Researcher: The target is a bacterial SnoaL-like domain-containing protein.

Target sequence: MTDTSPKAVVLRAMNLFDGSRAGTDRYLGMFAESAVWEFAPTAESPRWSRVEGKEAARALYYRVYDQRHGVSSTVHEVVAEGDSVVVAYTYSGTVSADVPGFPAGSRRNFECVNLYKVRDGLIVRCVQYTGSPVLAEPAEKGLP

Starting minibinder sequence: MKKMVIVALRVHLMLAGNPKEFFKEEGVDLSGLSFEEAVEVLDDFFEGEMDKEDIEHILKPYYQ

Predicted complex (target, then binder):
């Protein structure tokens, strides 16, 4: 028996996403066909962006994540109330080209928050707030 | 209509991606261009659907 509570649906989706096309397809399988994605402004991209519908989202995710390697997400906190679920997580990934402050091949961490709305066991809206990237480091040496 | 390309670019940048890498995959080679040349090439590519000021903002960190 699959738990269809909003919290369970969102956590299942978060576990499925890995930046690959197959992972994207599995992630999008948790969404309604008419779902909406919104991406909050950042310093690098200072405008809101909106995508309507799963087909458009698939094309977006493929285009964006095909250029990334080692994608992973670590969930820190999940809060759910009614149909709303908020997830705080660290996204990590690598790109192949130089970016100011991040040489090609550098791994970058982003502290992110997603707001999800769930209806009838499927995600109908995802809003992503993305923090500024920092270089990822291996486990700190010398810690007890 | 270039709207979806603009959204994809914004998400690529949100995830600390290099715009030159993005546009290479779109068939637009910015290598060897000056800042002013790259701005004009992208303004033409977007057919005026993206504000020139936004194009300049995206490119400026990659030029002197």
């Amino acid at each position: 028996m699959t738990d269809t509570s909003p919290k369970a649906v969102v956590l299942r989706a978060m576990n499925l996403f890995d930046g690959s096309r197959a992972g994207t397809d599995r992630y999008l399988g948790m969404f309604a066909e008419s779902a909406v994605w919104e991406f909050a402004p950042t310093a690098e991209s200072p405008r809101w962006s909106r995508v309507e519908g799963k087909e458009a989202a698939r094309a977006l995710y493929y285009r964006v994540y095909d250029q990334r390697h080692g994608v992973s997400s670590t969930v820190h906190e999940v809060v759910a109330e009614g149909d709303s679920v908020v997830v705080a997580y660290t996204y990590s990934g690598t790109v192949s080209a130089d970016v100011p402050g991040f040489p090609a091949g550098s791994r970058r961490n982003f502290e992110c928050v997603n707001l999800y709305k769930v209806r009838d066991g499927l995600i109908v809206r995802c809003v992503q707030y993305t923090g500024s990237p920092v270089l990822a480091e291996p486990a700190e040496k010398g810690l007890p | 209509m270039k709207k979806m390309v603009i959204v994809a670019l914004r998400v690529h940048l949100m995830l600390a991606g290099n715009p030159k890498e993005f546009f290479k995959e779109e068939g637009v080679d910015l290598s060897g261009l000056s800042f002013e040349e790259a701005v004009e090439v992208l303004d033409d590519f977007f057919e005026g659907e993206m504000d020139k000021e936004d194009i300049e903002h995206i490119l400026k960190p990659y030029y002197q």

Modeller: Every structure and effect here comes from comparing computed predictions, not from measurement.

Researcher: Would Val7Met and Leu13Ile together be worth keeping in the binder?

Modeller: No, predicted binding declines sharply. In the starting design, our template, Val7 rests against target Ser49, and Leu13 only grazes target Glu44 and Ser45. The variant has no reliable placement on the target, so there are no new contacts to show which replacement does the harm.

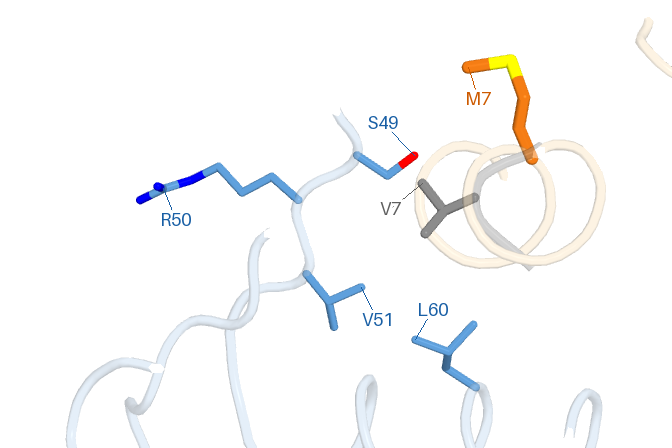
Val7Met overlaid on the template's pose, with the old side chain gray, the new one orange, and target Ser49, Arg50, Val51 and Leu60 blue. The close-ups each come from a single predicted structure, whose polar contacts are dashed; a bond that most other predictions lack is treated as absent in the text.

Researcher: What's the verdict on Leu15Pro?

Modeller: Unfavourable, with far weaker predicted binding. Leu15, at the end of the binder's first helix, nestles against target Tyr65 and Tyr91 and makes a backbone hydrogen bond to target Arg68. With proline, no dependable pose emerges. Proline lacks both leucine's reach and a backbone amide hydrogen, so it may spoil the packing and the helix together.

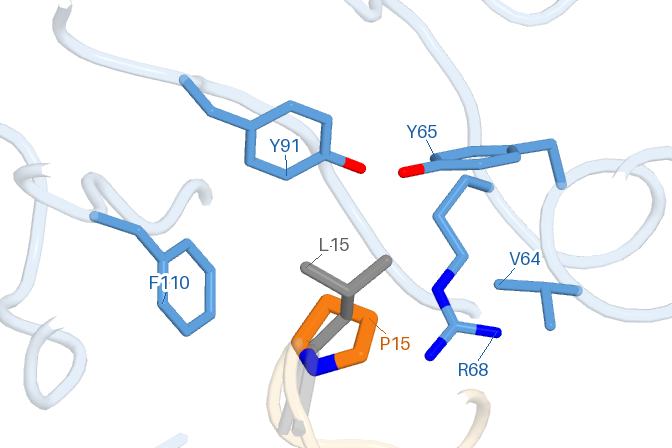
Leu15Pro with target Val64, Tyr65, Arg68, Tyr91 and Phe110.

Researcher: Consider Lys2Ser with Leu15Phe. Does the pair raise, lower or preserve binding?

Modeller: It lowers predicted binding greatly, leaving the binder's position uncertain. Lys2 lies in a loop with no lasting target contact, so disturbing Leu15's fit against the target tyrosines is the likelier cause, though this variant doesn't separate the two.

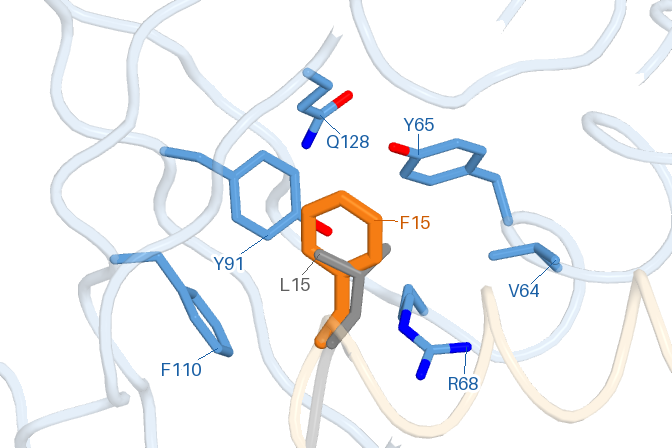
Leu15Phe overlaid on the template's pose, with target Tyr65, Tyr91, Phe110 and Gln128.

Researcher: How does binding shift, if at all, with Leu15Ala and Phe22Trp?

Modeller: It is predicted to shift far downward, and no clear bound arrangement remains. Alanine removes most of the side chain that meets target Tyr65 and Tyr91, while tryptophan enlarges a ring in the binder's second helix that lies against target Arg63. Either lost packing or crowding could be responsible.

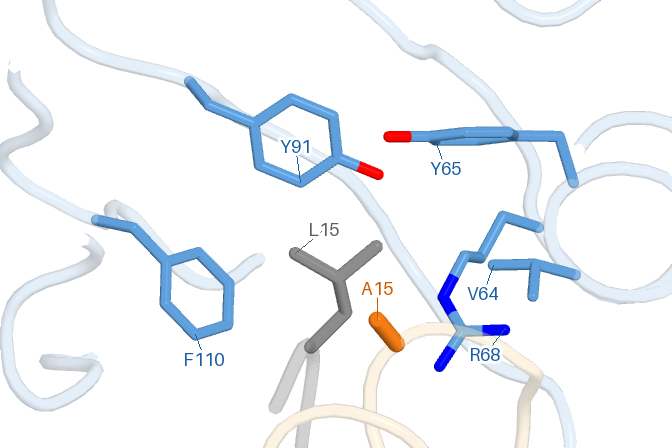
Leu15Ala overlaid on the template's pose, with target Tyr65, Arg68, Tyr91 and Phe110.

Researcher: If Glu21Phe and Asp54Phe were adopted, would they be worth keeping?

Modeller: No, modelled binding falls steeply. In the second helix, Phe21 still meets target Gln67 and Ala97 but loses glutamate's hydrogen bond to target Ser96. In the fourth, Phe54 gives up a salt bridge with target Arg47 and leans on target Pro46. Binder His57 also loses its hold on target Ala43 and Pro46. The rings seem a poor exchange for those polar bonds.

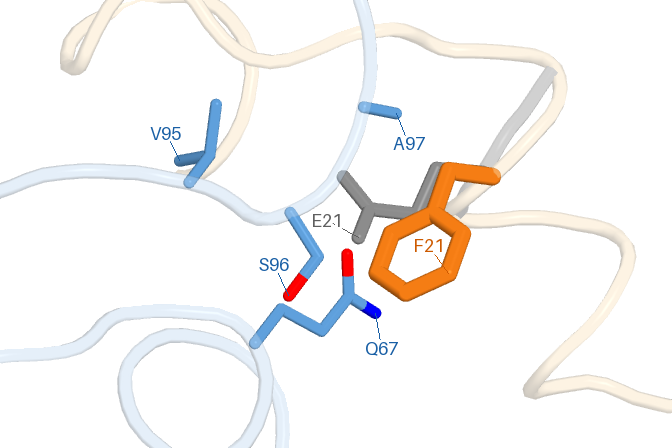
Glu21Phe with target Gln67, Val95, Ser96 and Ala97.

Researcher: What's the verdict on Val7Trp?

Modeller: Neutral, with predicted binding about the same. Tryptophan keeps the contact with target Ser49 and extends along that strand to Arg50 and Val51, while binder Met4 and Ala8 pick up target Leu60. There appears to be room for a large ring, but the extra contact brings no clear gain, and the template keeps valine.

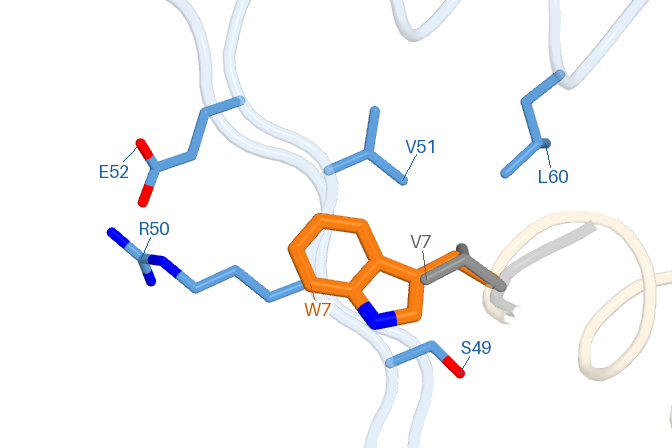
Val7Trp with target Ser49, Arg50, Val51, Glu52 and Leu60.

Researcher: Take Glu25Asp with His57Ile. Is binding raised, lowered or preserved?

Modeller: Much lowered, in the prediction. Binder position 25, in the second helix, only brushes target Gln67 with either acid. His57, in the fourth, hydrogen bonds to the backbone of target Ala43 and sits against target Pro46; isoleucine cannot form that bond and scarcely reaches the proline. Binder Leu15's backbone bond to target Arg68 also disappears.

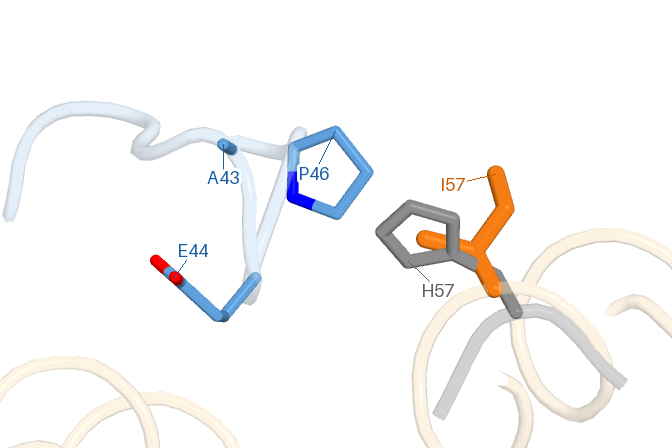
His57Ile with target Ala43, Glu44 and Pro46.

Researcher: Can you tell me how binding shifts with Arg10Met and His12Asp?

Modeller: It shifts upward in the prediction, and this variant becomes the template. Both sit in the first helix. Arg10 puts a positive charge near target Arg47, whereas neutral Met10 lies along target Ser45, Pro46 and Arg47, keeping the backbone bond to Ser45. Asp12 keeps its backbone bond to target Arg68 and turns histidine's side-chain hydrogen bond into a salt bridge. Elsewhere, binder Leu13 settles against target Ser45, and binder Glu21 loses target Gln67 and Ser96. Both replacements plausibly suit this arginine-rich surface, but neither can be credited alone.

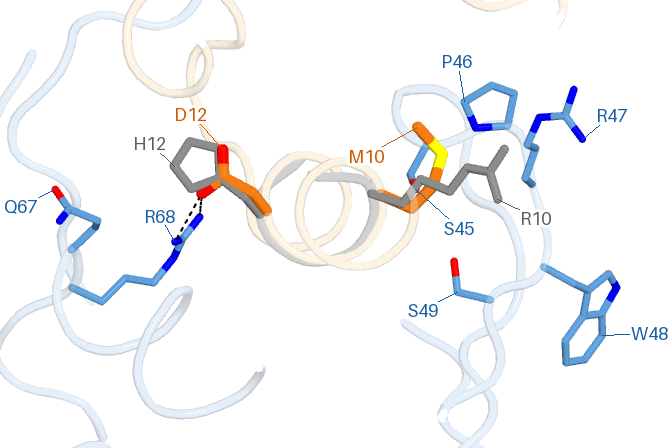
Arg10Met and His12Asp with target Ser45, Pro46, Arg47 and Arg68.

Researcher: Would Ala16Ser be worth adopting?

Modeller: Yes, predicted binding improves, and Ser16 joins Met10 and Asp12 in the template. In the loop after the first helix, Ala16 makes a backbone hydrogen bond to target Arg108 and touches target Phe110 and Pro133. Serine keeps that bond and the Phe110 contact, and its hydroxyl also bonds to Arg108. That probably outweighs losing Pro133 and binder Leu15's packing against target Arg68.

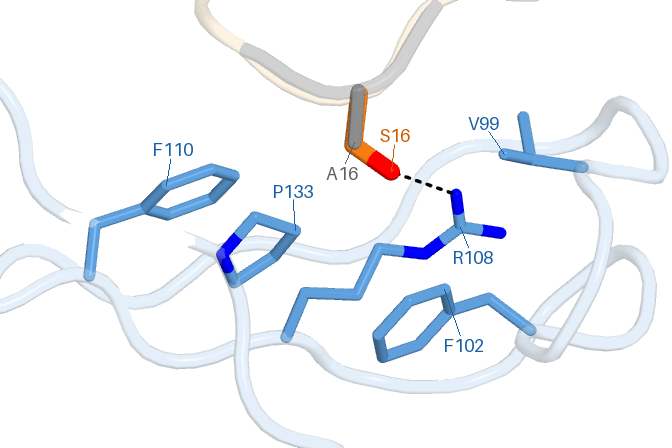
Ala16Ser with target Val99, Phe102, Arg108, Phe110 and Pro133.

Researcher: And the verdict on Ser16Asn?

Modeller: Unfavourable, with much weaker binding expected. Serine's contacts with target Arg108 and Phe110 give way to a complex too uncertain to interpret. Asparagine can also hydrogen bond, so its size or geometry may be the problem.

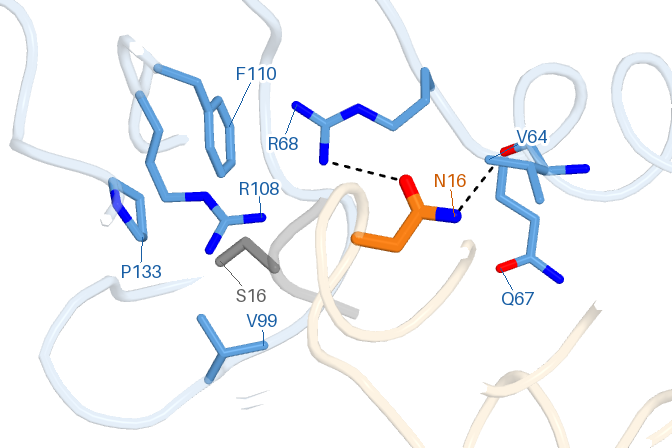
Ser16Asn with target Arg68, Val99, Arg108, Phe110 and Pro133.

Researcher: Consider Leu15Phe by itself on this template. Does it raise, lower or preserve binding?

Modeller: It lowers computed binding. Phenylalanine keeps the backbone bond to target Arg68 and the contact with target Tyr91, but leaves target Tyr65 for Phe110 and Thr130. Binder Leu13 also loses target Glu44, and binder Glu21 loses target Ala97. The site seems to prefer leucine's branched shape to a flat ring, although both are hydrophobic.

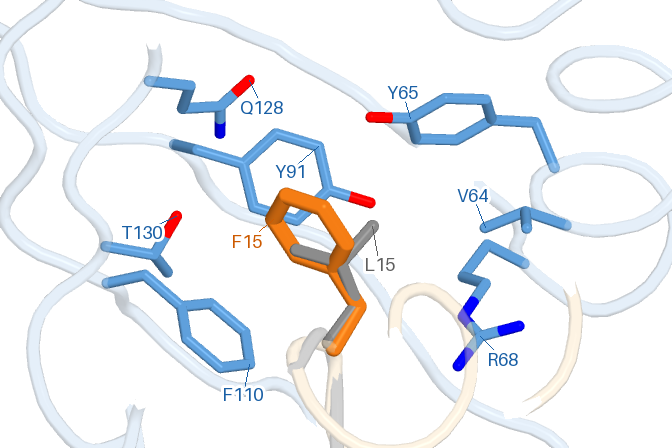
Leu15Phe with target Tyr65, Arg68, Tyr91, Phe110 and Thr130.

Researcher: Does binding shift with Ser16Gln and Asp54Gln?

Modeller: Predicted binding shifts steeply downward. Neither glutamine holds on to the target, so the variant loses both Ser16's bonds to target Arg108 and Asp54's salt bridge with target Arg47. Binder Val7 and Met10 lose packing too. Glutamine may be too long at position 16, and it lacks the charge at 54, but their shares of the loss are unknown.

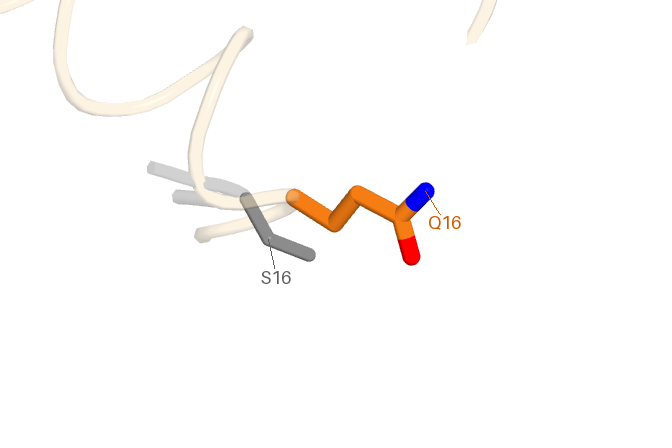
Ser16Gln with the template binder overlaid on the variant's pose and no target residue near enough to draw.

Researcher: If Tyr62Phe were adopted, would it be worth keeping?

Modeller: Not especially; predicted binding barely changes. Either ring, in the binder's fourth helix, rests on target Val99 and Pro100, which suggests that the hydroxyl matters little on this nonpolar patch. Some packing rearranges elsewhere, and the template retains tyrosine.

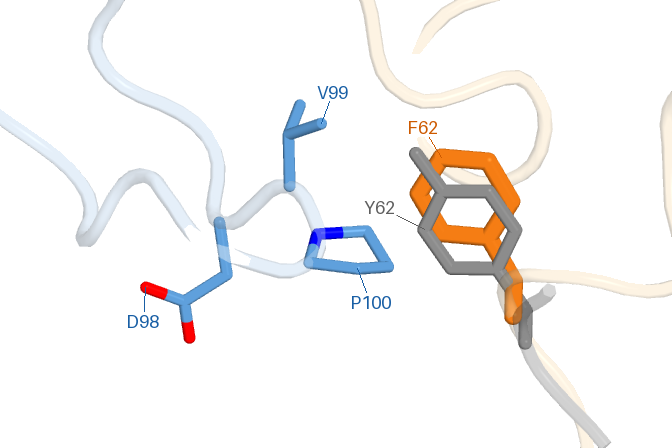
Tyr62Phe with target Asp98, Val99 and Pro100.

Researcher: What's the verdict on Ala8Pro with Asp12Gln?

Modeller: Strongly unfavourable for predicted binding, with no trustworthy pose. Ala8 only skims target Leu60, Arg63 and Val64, but proline there could kink the binder's first helix. Gln12 removes the charge that pairs with target Arg68. Either could contribute.

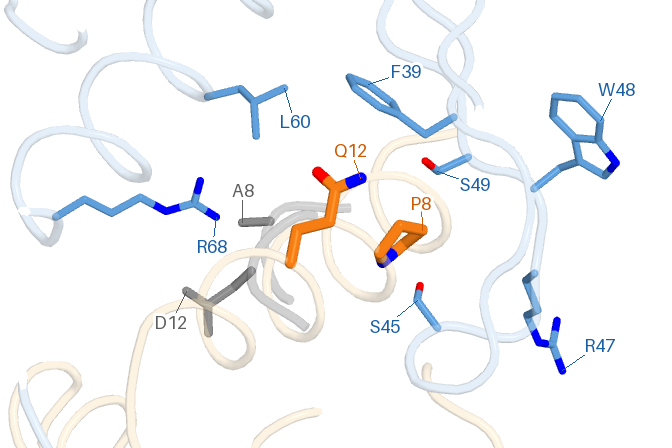
Ala8Pro and Asp12Gln with target Phe39, Arg47, Ser49, Leu60 and Arg68.

Researcher: Do Val7Phe and Pro61Asp together raise, lower or preserve binding?

Modeller: They lower modelled binding greatly. Val7 touches target Ser49 and Leu60, while Phe7 lies along target Ser49, Arg50 and Val51, as the tolerated tryptophan does on the earlier template. Position 61, in the fourth helix, hardly meets target Pro100 before or after, and binder Asp54 slips off target Pro46. These contacts don't explain so large a loss.

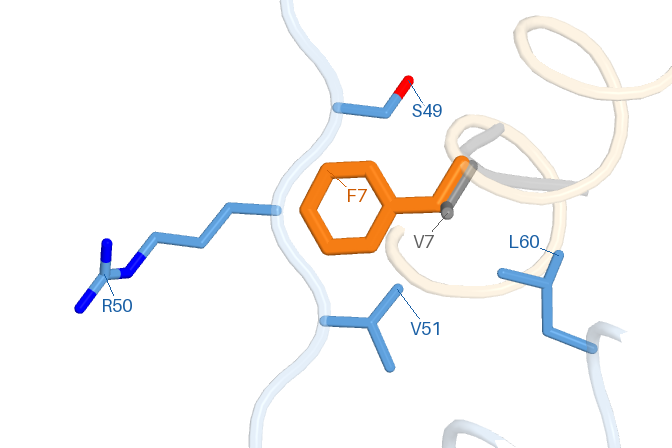
Val7Phe with target Ser49, Arg50, Val51 and Leu60.

Researcher: Which way, if any, does binding move with Asp12Tyr and Leu15Phe?

Modeller: Far downward, by prediction. Tyr12 loses both the salt bridge and the backbone bond to target Arg68, and only grazes target Val64 and Gln67. Phe15 again trades target Tyr65 for Phe110 and Thr130, with its backbone now bonding to target Arg108. Binder Met10, Leu13 and Ser16 also lose packing, suggesting that the helix sits differently.

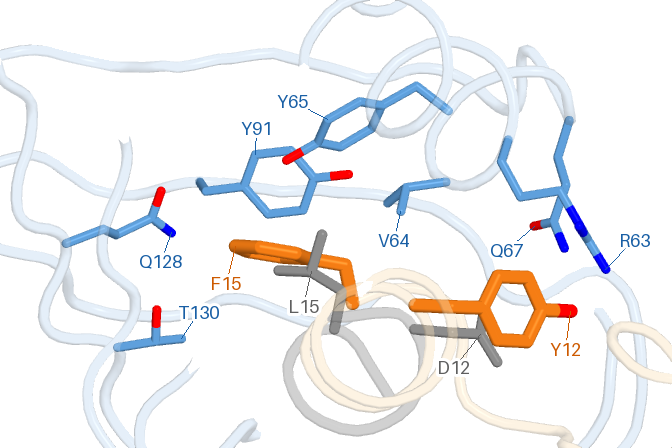
Asp12Tyr and Leu15Phe with target Val64, Tyr65, Gln67, Tyr91 and Thr130.

Researcher: Would Asp12Tyr alone be worth keeping?

Modeller: No, it is enough to cut predicted binding sharply. Tyrosine keeps the backbone bond to target Arg68 and lies against that residue, but cannot form the salt bridge. Binder Val7, Met10 and Leu13 each lose some packing. The missing charge probably matters, and the added bulk may too.

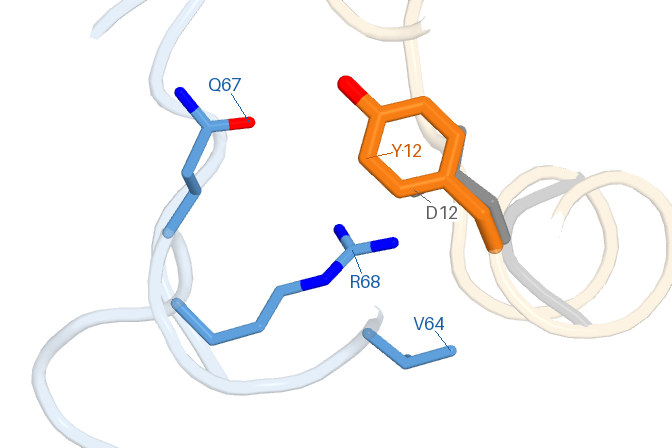
Asp12Tyr with target Val64, Gln67 and Arg68.

Researcher: What's the verdict on Glu25Asp on its own?

Modeller: Neutral. Computed binding is essentially unchanged, and the template stays as it is. Glu25 has no persistent target contact, and aspartate merely brushes target Arg63 and Gln67. This points to His57Ile as the damaging half of the earlier pair, although the templates differ.

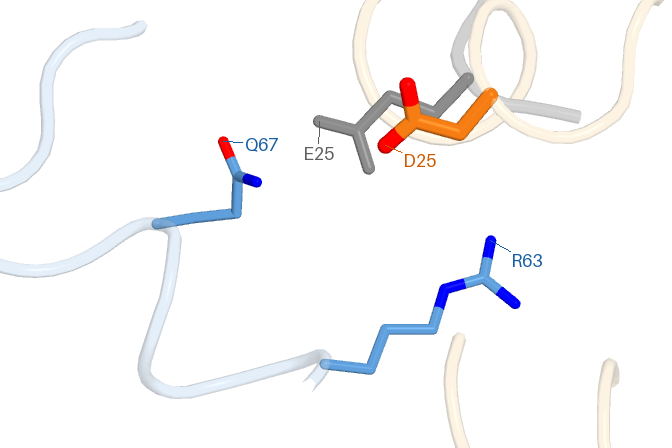
Glu25Asp with target Arg63 and Gln67.

Researcher: Consider Leu15Arg. Is binding raised, lowered or preserved?

Modeller: It is predicted to be far lower, and the binder finds no settled position. Arginine would bring a long, positive side chain to where leucine meets target Tyr65 and Tyr91, close to target Arg68. Burying that charge near a like charge is probably costly.

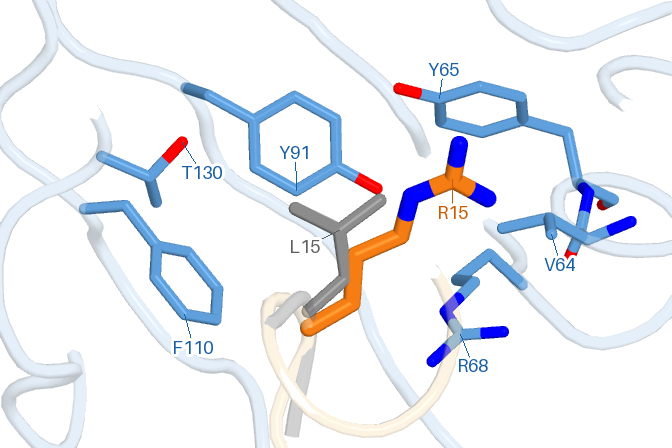
Leu15Arg overlaid on the template's pose, with target Tyr65, Arg68, Tyr91 and Phe110.

Researcher: Which design comes out best overall?

Modeller: The template carrying Arg10Met, His12Asp and Ala16Ser. It is predicted to bind better than the start, and its interface is modelled with confidence.

Final sequence: MKKMVIVALMVDLMLSGNPKEFFKEEGVDLSGLSFEEAVEVLDDFFEGEMDKEDIEHILKPYYQ

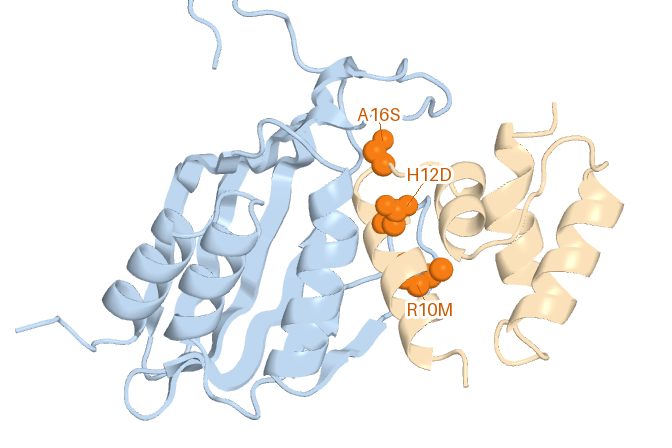
The whole final complex, with the target pale blue, the binder pale orange, and the side chains from Arg10Met, His12Asp and Ala16Ser as orange spheres.

Researcher: So what does this target want from a binder?

Modeller: The predictions favour a first helix with a closely fitting hydrophobic face. Binder Leu15 meets target Tyr65 and Tyr91, and every variant replacing it fares worse. Binder Val11 and Met14 both rest on target Phe39, though neither is varied here.

Around that face, they favour partners for the target's arginines: acidic Asp12 for target Arg68, small, polar Ser16 for target Arg108, and neutral Met10 near target Arg47, though Met10's benefit is seen only together with Asp12. Binder Asp51 and Asp54 form salt bridges with target Arg47, as binder Glu26 does with target Arg63. In the fourth helix, a hydrogen bond from His57 to the backbone of target Ala43 appears useful, and either tyrosine or phenylalanine serves at position 62.

On the binder, the predictions argue against proline in the first helix, tyrosine at 12, side chains larger than serine at 16 and, less certainly, removing the charge at 54. Extra contact from a large ring at position 7 brings no predicted gain, so matching shape and charge seems to count for more than covering more surface.